Designing a minibinder against an archaeal Hsp90 ATPase activator-like domain

The target is an archaeal protein annotated as an Activator of Hsp90 ATPase homologue 1/2-like C-terminal domain-containing protein.

Target sequence: MKTIKQKVDFNCNCNDLYNYLINPRKLSKIIGGKVTNTQKVGGKFSAYDGYIFGEIIELDPGKKIVLKWACQDFPDKQFSTVNIIFKGKTPKTCEIDFTHDDVPDELFEDLSLGWNEFYWDPIKDYLQDLMWK

Starting minibinder, 70 residues: QLLFDGELTDRERRAVVRQLFARYGGDFRKNYRAYRRGRPIPDEVLETLDRQAAPIVREVLAEREARERQ

This is the structural model for those sequences.
């Protein structure tokens, strides 16, 4: 089991970034895949047409998200933990402290690259589009 | 190279990959991950990846053309 740790900066305030990650209509538009999310502790979520799935463990609006997280490449009934802490750097920017614990060793490199490719990069692209309007 | 090098911008290429991951199963994901790591990829695997991508690439190029006609 391994831990992924990333610090990622975004050109939006933390409340907006939190909403992009938790609101299934916004996230689906941003990433281009189907997203479901009950937006409540104990509820379920999915992304990329069910490739990613899990349960919401903790929500603190604009400050923290904790997920019980898996993808279809995980061993059967095995889950990991995602922790996202939002830190406001300025009124217009937000940094996340991202931690993904209990990652299966064979998936560590792929999921490390995957968070940028499937989540952070499309969010940054979306924010850049808002800037050019 | 693979996955439409030279036809798409980097942003467009990333969007195609995301849609392929959503649409296709573990074989695409496994093969693409091997490719991304720089591992040797048999020609028939590259051809399969390109074939899977072709319709999505056409959609992305059509969207670009529509924007350019604005």
């Amino acid at each position: 089991m391994k831990t992924i740790k990333q610090k990622v900066d975004f050109n939006c305030n933390c409340n907006d970034l939190y909403n992009y990650l938790i609101n299934p209509r916004k996230l689906s538009k941003i990433i281009g895949g189907k997203v479901t999310n009950t937006q409540k502790v104990g509820g379920k979520f999915s992304a990329y047409d069910g490739y990613i799935f899990g349960e919401i463990i903790e929500l603190d609006p604009g400050k923290k998200i904790v997920l019980k997280w898996a993808c279809q490449d995980f061993p059967d009934k095995q889950f990991s933990t995602v922790n996202i802490i939002f830190k406001g750097k300025t009124p217009k920017t937000c940094e996340i402290d991202f931690t993904h614990d209990d990652v299966p060793d064979e998936l560590f490199e792929d999921l490390s690259l995957g968070w940028n490719e499937f989540y952070w990069d499309p969010i940054k692209d979306y924010l850049q589009d808002l800037m050019w309007k | 190279q693979l996955l439409f090098d030279g036809e798409l911008t980097d942003r467009e290429r990333r969007a195609v990959v995301r849609q392929l991951f959503a649409r296709y199963g573990g074989d695409f994901r496994k093969n693409y991950r091997a490719y991304r790591r720089g591992r040797p990829i048999p020609d028939e695997v590259l051809e399969t990846l390109d074939r899977q991508a072709a319709p999505i690439v056409r959609e992305v190029l059509a969207e670009r053309e529509a924007r350019e006609r604005q």

Every structure and every effect described here was computed by a structure prediction model and its interface score; none of it has been tested in the laboratory.

The first design combined R37A and L49I. In the starting binder, Arg37 on helix 2 formed salt bridges with the target's Glu109 and Asp110, while Leu49 on helix 3 touched nothing on the target. The pair is predicted to be beneficial, and both mutations were carried into the reference. Ala37 made no steady contact, nor did Ile49, and binder residues Tyr32 and Arg33 lost some of their polar contacts as well. The contacts therefore do not explain the gain.

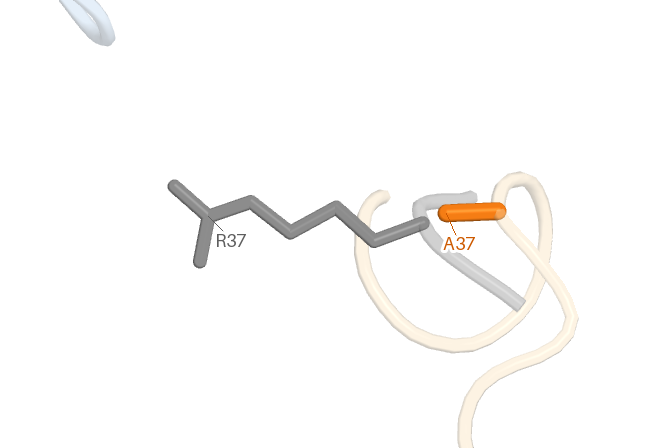
Close-up of R37A, with the old side chain in gray, the new one in orange and the old binder laid onto the new pose; target residues would be blue, but none is close enough to be drawn. Throughout, dashed lines are the polar contacts of just the one model drawn; the text follows the consensus of the predictions, so the two can differ.

The next design carried R11N and R33T. Arg11, on helix 1, hydrogen-bonded to the backbone of the target's Asp125, lay against that residue and formed a salt bridge with Asp129. Arg33, on helix 2, paired with Asp110. Predicted affinity decreases sharply with this pair. The model gave no reliable placement for the variant, so its new contacts cannot be read. A likely reason is that Asn and Thr are both shorter than Arg and uncharged, leaving acidic target residues without partners.

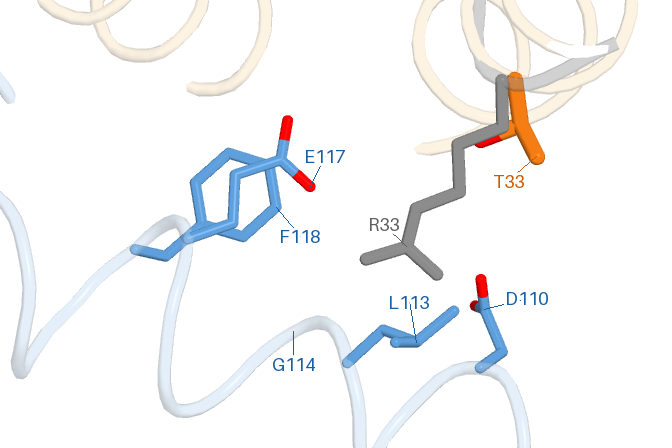
Close-up of R33T, the variant laid onto the reference pose, with target residues Asp110, Leu113, Gly114, Glu117 and Phe118.

R11H was then paired with R29I. Arg29, on helix 2, hydrogen-bonded to the target's Tyr51 and formed a salt bridge with Asp110. This design comes out far behind in the prediction. His11 still rested against Asp125 but lost its other contacts, and Ile29 turned to Phe118. Nearby, Val17 and Arg18 of the binder gained contacts with Phe118 and Ile31. That extra greasy contact probably did not make up for the lost charge pairing.

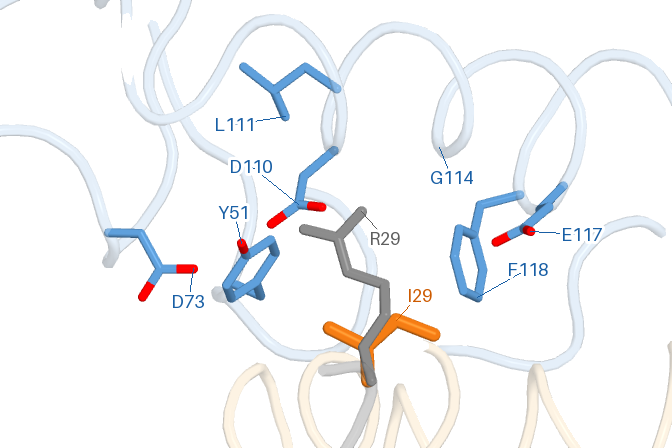
Close-up of R29I, with target residues Tyr51, Asp73, Asp110, Leu111, Gly114, Glu117 and Phe118.

Three mutations came together next: F21L, R29E and R33L. Phe21, on helix 1, sat against the target's Tyr48, Tyr51 and Phe118, while Arg29 and Arg33 both paired with Asp110. The trio is predicted to be strongly deleterious, again without a trustworthy pose. Two positive charges were lost and a negative one was added near an acidic residue, which would be expected to repel. The effect of F21L cannot be separated from the rest.

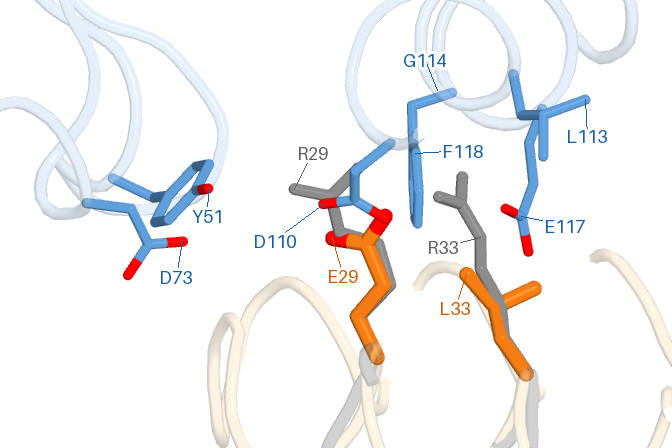
Close-up of R33L and R29E, the variant laid onto the reference pose, with target residues Tyr51, Asp73, Asp110, Leu113, Gly114, Glu117 and Phe118.

R11Q and A22F followed. Arg11 held Asp125 and Asp129 as before, and the small Ala22, on helix 1, rested on the target's Tyr48. The calculation strongly disfavored the combination. Gln11 kept contact with Asp125 and a hydrogen bond to Asp129, but a neutral side chain cannot form a salt bridge. Phe22 reached Tyr48, Tyr51 and Phe118, while neighboring Phe21 lost its contacts with both tyrosines, so the new ring seems largely to have replaced contacts already there.

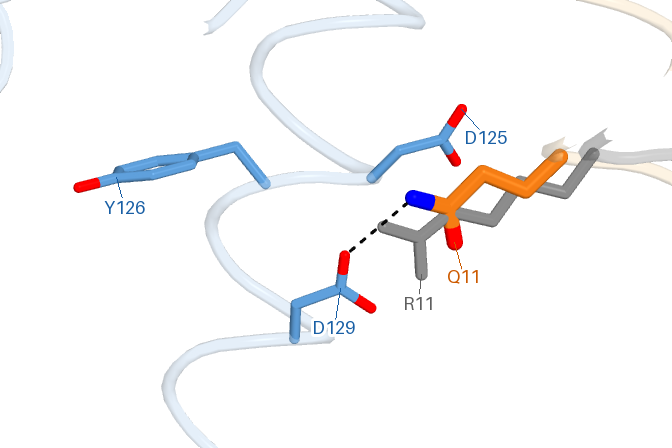
Close-up of R11Q, with target residues Asp125, Tyr126 and Asp129.

R11Q returned in the next design, this time with F21K. The first again gave up the charged contacts at Asp125 and Asp129, and the second replaced the ring lying against Tyr48, Tyr51 and Phe118. The prediction is heavily damaging, and the variant's position was too uncertain to interpret. Lysine's charged end is probably a poor substitute for a hydrophobic ring among those aromatic residues.

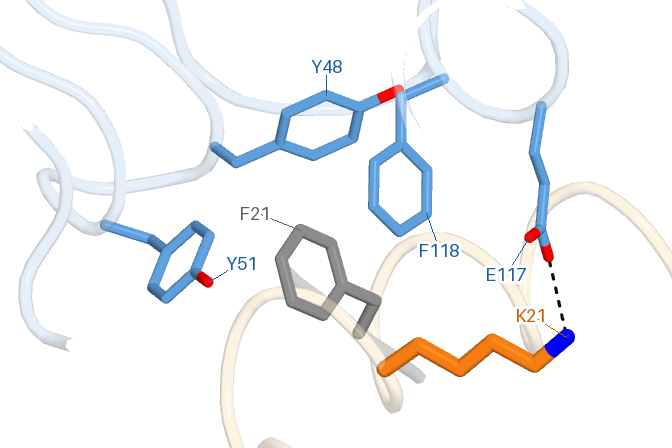
Close-up of F21K, with target residues Tyr48, Tyr51, Glu117 and Phe118.

Another design brought together R14I, F21I and R33H. Arg14, on helix 1, formed a salt bridge with the target's Asp125; Phe21 and Arg33 had the roles already described. Predicted affinity falls steeply, with no dependable pose to show where the new side chains went. The loss of two arginines facing acidic residues is a plausible cause, though the share due to F21I is unknown.

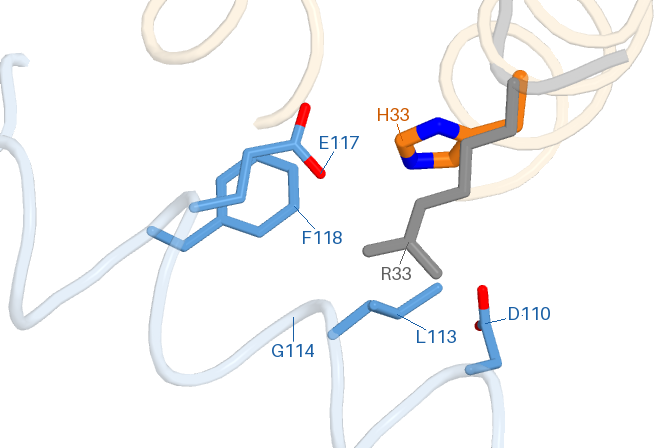
Close-up of R33H, the variant laid onto the reference pose, with target residues Asp110, Leu113, Gly114, Glu117 and Phe118.

R14H, F21K and A22Q changed three helix 1 positions at once: the partner of Asp125, the ring among the target's aromatics, and the small residue on Tyr48. This one also comes out far behind in the prediction, and the model could not place it with confidence. Polar side chains at both 21 and 22 probably suit the aromatic surface less well than Phe and Ala.

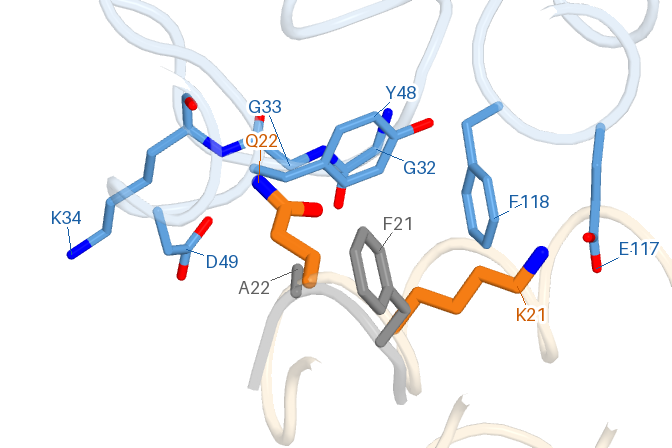
Close-up of F21K and A22Q, the variant laid onto the reference pose, with target residues Gly32, Gly33, Lys34, Tyr48, Asp49, Glu117 and Phe118.

R11H was tried again, now beside A22G. Arg11 still served Asp125 and Asp129, and Ala22 still lay on Tyr48. The pair is predicted to be severely deleterious, with no pose firm enough to read. Histidine, largely neutral at ordinary pH, is an unreliable replacement for arginine's charge; glycine also removes the small methyl group that met Tyr48.

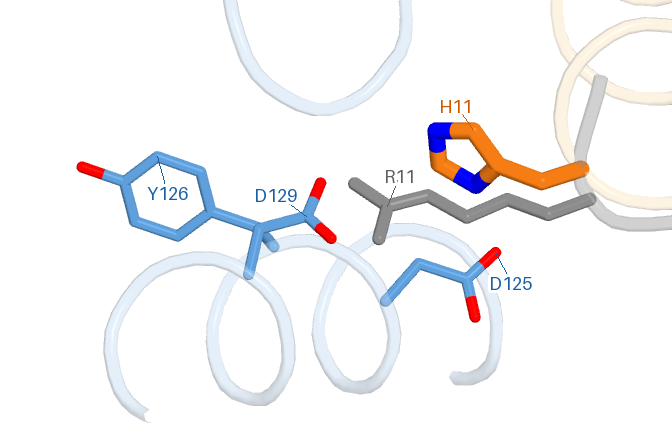
Close-up of R11H, with target residues Asp125, Tyr126 and Asp129.

The following design joined R14N to A22Y, replacing the salt bridge to Asp125 with a neutral side chain and the small contact on Tyr48 with a large ring. It is strongly disfavored by the calculation, and the new contacts remain unresolved. Lost charge at 14 and too much bulk at 22 are both reasonable suspects, and this design cannot tell them apart.

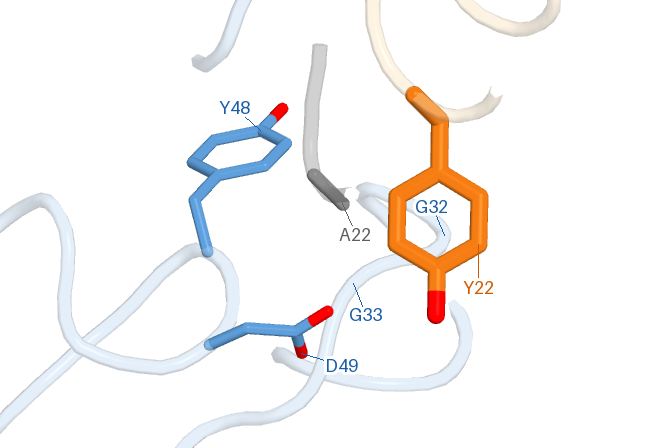
Close-up of A22Y, with target residues Gly32, Gly33, Tyr48 and Asp49.

R29Y came with I56L. Arg29 was still bound to Tyr51 and Asp110, while Ile56, on helix 3, did not touch the target. The design is predicted to be deleterious, though less severely than those just before it. Tyr29 lay against Phe118 and hydrogen-bonded to the backbone of Asp110, and Val17 and Tyr32 gained contacts with Phe118 and Glu117. In this pose, those gains may not have offset the lost salt bridge. Leu56 remained clear of the target.

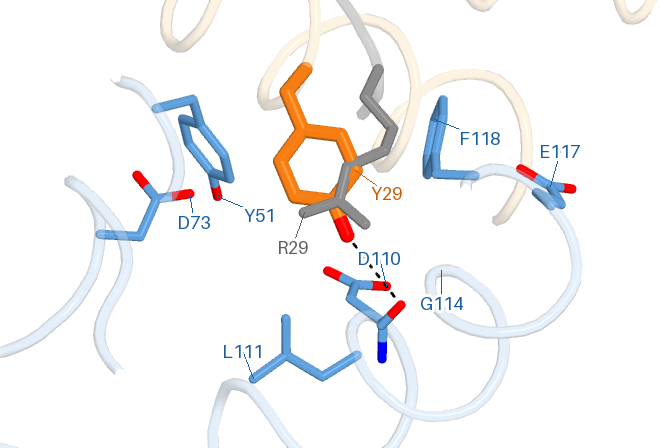
Close-up of R29Y, with target residues Tyr51, Asp73, Asp110, Leu111, Gly114, Glu117 and Phe118.

Next came Q19R and D50E. Gln19, on helix 1, made only marginal contact with the target's Gly32, and Asp50, on helix 3, made none. Predicted affinity increases, and both mutations entered the reference. The longer Arg19 settled against Gly32, which may have helped. Elsewhere, Arg18 hydrogen-bonded to the backbone of Glu117, Ala22 met Asp49, and Arg29 hydrogen-bonded to Gln72. Glu50 stayed away from the target.

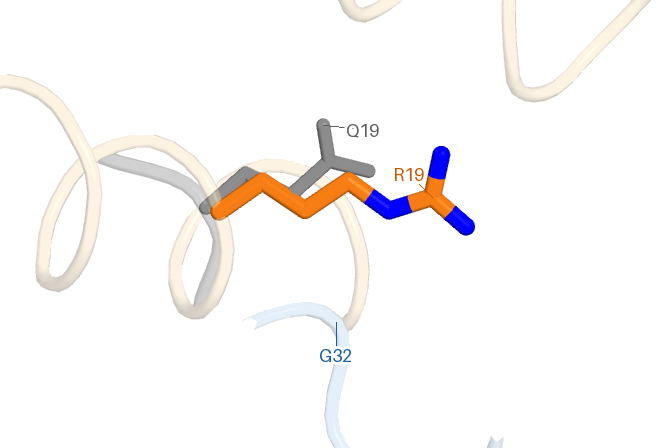
Close-up of Q19R, with target residue Gly32.

R19Q, F21L and R29Y were then combined, the first undoing a mutation just adopted. Arg19 rested on Gly32, Phe21 on Tyr48, Tyr51 and Phe118, and Arg29 on Tyr51 with a hydrogen bond to Gln72. The trio comes out ahead in the prediction and became the new reference, so position 19 was Gln again. The binder shifted on the target. Gln19 lost steady contact and Leu21 kept Tyr48 and Phe118, while Tyr29 now met Tyr48, Tyr51, Ile52 and Phe118. Arg13 also gained a salt bridge with Glu117, and Arg14 came to rest on Asp121. An aromatic residue among aromatic and hydrophobic neighbors is a sensible explanation, but the three mutations were not separated.

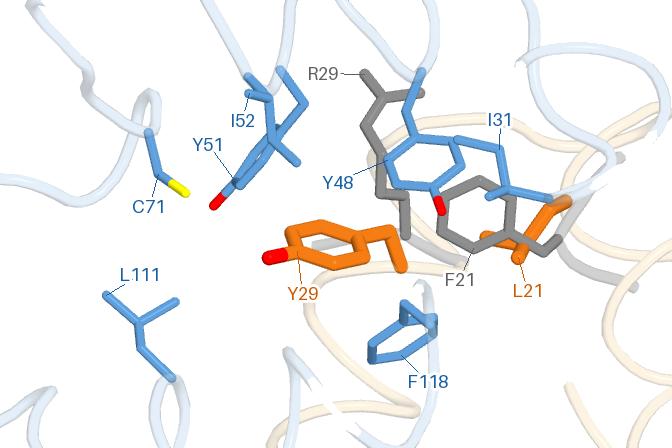
Close-up of R29Y and F21L, the old binder laid onto the new pose, with target residues Ile31, Tyr48, Tyr51, Ile52, Cys71, Leu111 and Phe118.

F4L, D5L and L46A altered two loop residues and one on helix 3, none of which touched the target. The set is predicted to be neutral, and the reference stayed as it was. The new side chains made no contact either. Arg11, Tyr32 and Arg33 gained polar contacts while Arg39 lost some, a mixed exchange consistent with little net change.

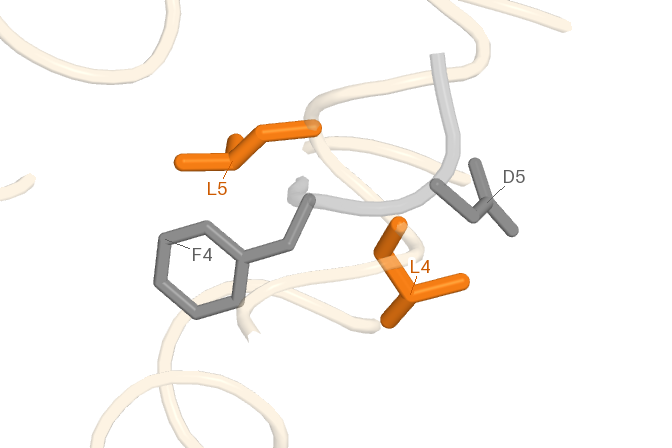
Close-up of F4L and D5L, the old binder laid onto the new pose, with no target residue close enough to be drawn.

R13P was paired with A37R, which restored the original residue at 37. Arg13, on helix 1, formed a salt bridge with Glu117, and Ala37 lay against Asp110. The result is predicted to be highly damaging. Arg37 did pair with Asp110 and Glu117, yet Pro13 touched nothing. Proline tends to disrupt a helix, which could outweigh the contacts gained at 37.

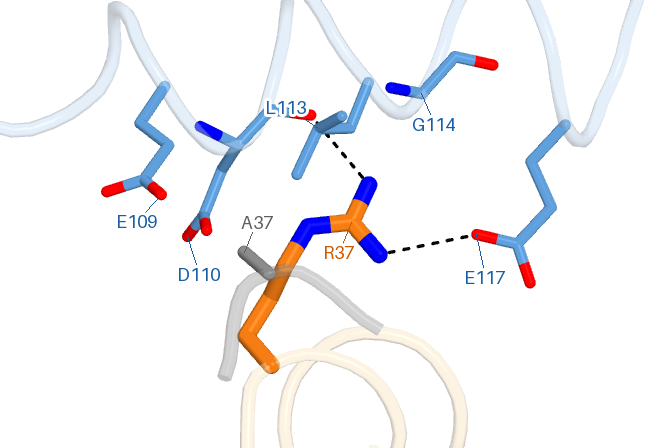
Close-up of A37R, with target residues Glu109, Asp110, Leu113, Gly114 and Glu117.

R14E and K30E each swapped a positive charge for a negative one. Arg14 lay on Asp121 and paired with Asp125, while Lys30, on helix 2, rested on Tyr51. The calculation disfavors this design by a wide margin. Glu14 ended up close to Glu117 and Asp121, where like charges should repel, and Glu30 lost contact altogether. The binder shifted, Arg11 moved to Asp121 and Asp125, and Arg13 lost Glu117.

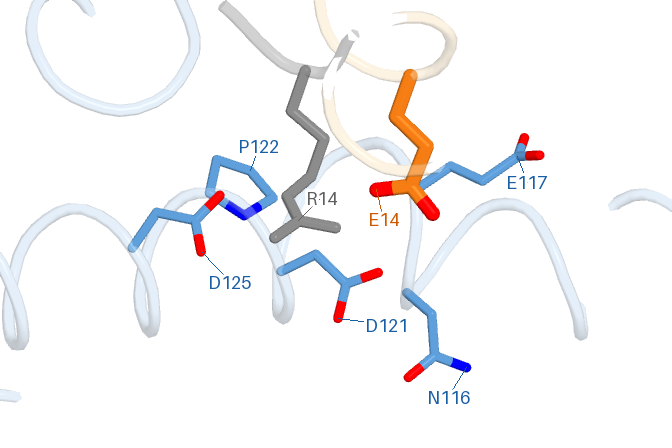
Close-up of R14E, with target residues Asn116, Glu117, Asp121, Pro122 and Asp125.

The best design overall is therefore the reference set by the R19Q, F21L and R29Y trio. It differs from the start by F21L, R29Y, R37A, L49I and D50E, and is predicted to be far better.

Final binder: QLLFDGELTDRERRAVVRQLLARYGGDFYKNYRAYRAGRPIPDEVLETIERQAAPIVREVLAEREARERQ

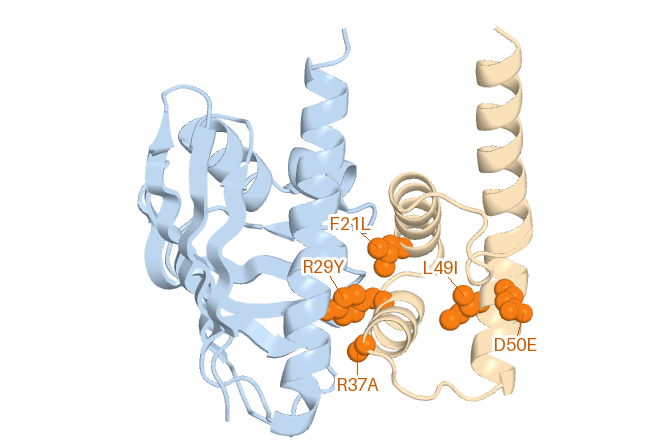
The whole final complex, with the target in pale blue, the binder in pale orange and the side chains that differ from the start as orange spheres.

Taken together, the predictions favor a binder that brings positive charge to this target's acidic helices and a compact hydrophobic patch to its aromatic residues. Arginine looks best at 11, facing Asp125 and Asp129, and at 14, facing Asp121 and Asp125. Every replacement tried at either position fell far behind, though always alongside another mutation. Arg33, near Asp73 and Asp110, follows the same pattern. Arg13 and Arg36 both pair with Glu117, but 13 was tested only with proline and 36 not at all.

Around Tyr48, Tyr51, Ile52 and Phe118, the final design uses Leu21 and Tyr29. Both mutations also appeared in designs that lost, so their value seems to depend on the pose and on their companions. Lysine at 21 is best avoided. Position 22 appears to want something small: Ala sits close to Gly32 there, and Gly, Gln, Phe and Tyr all appeared in much weaker designs. Position 37 does not seem to need its arginine. Above all, the predictions advise against placing acidic side chains toward the target's own acidic surface, and against proline within helix 1.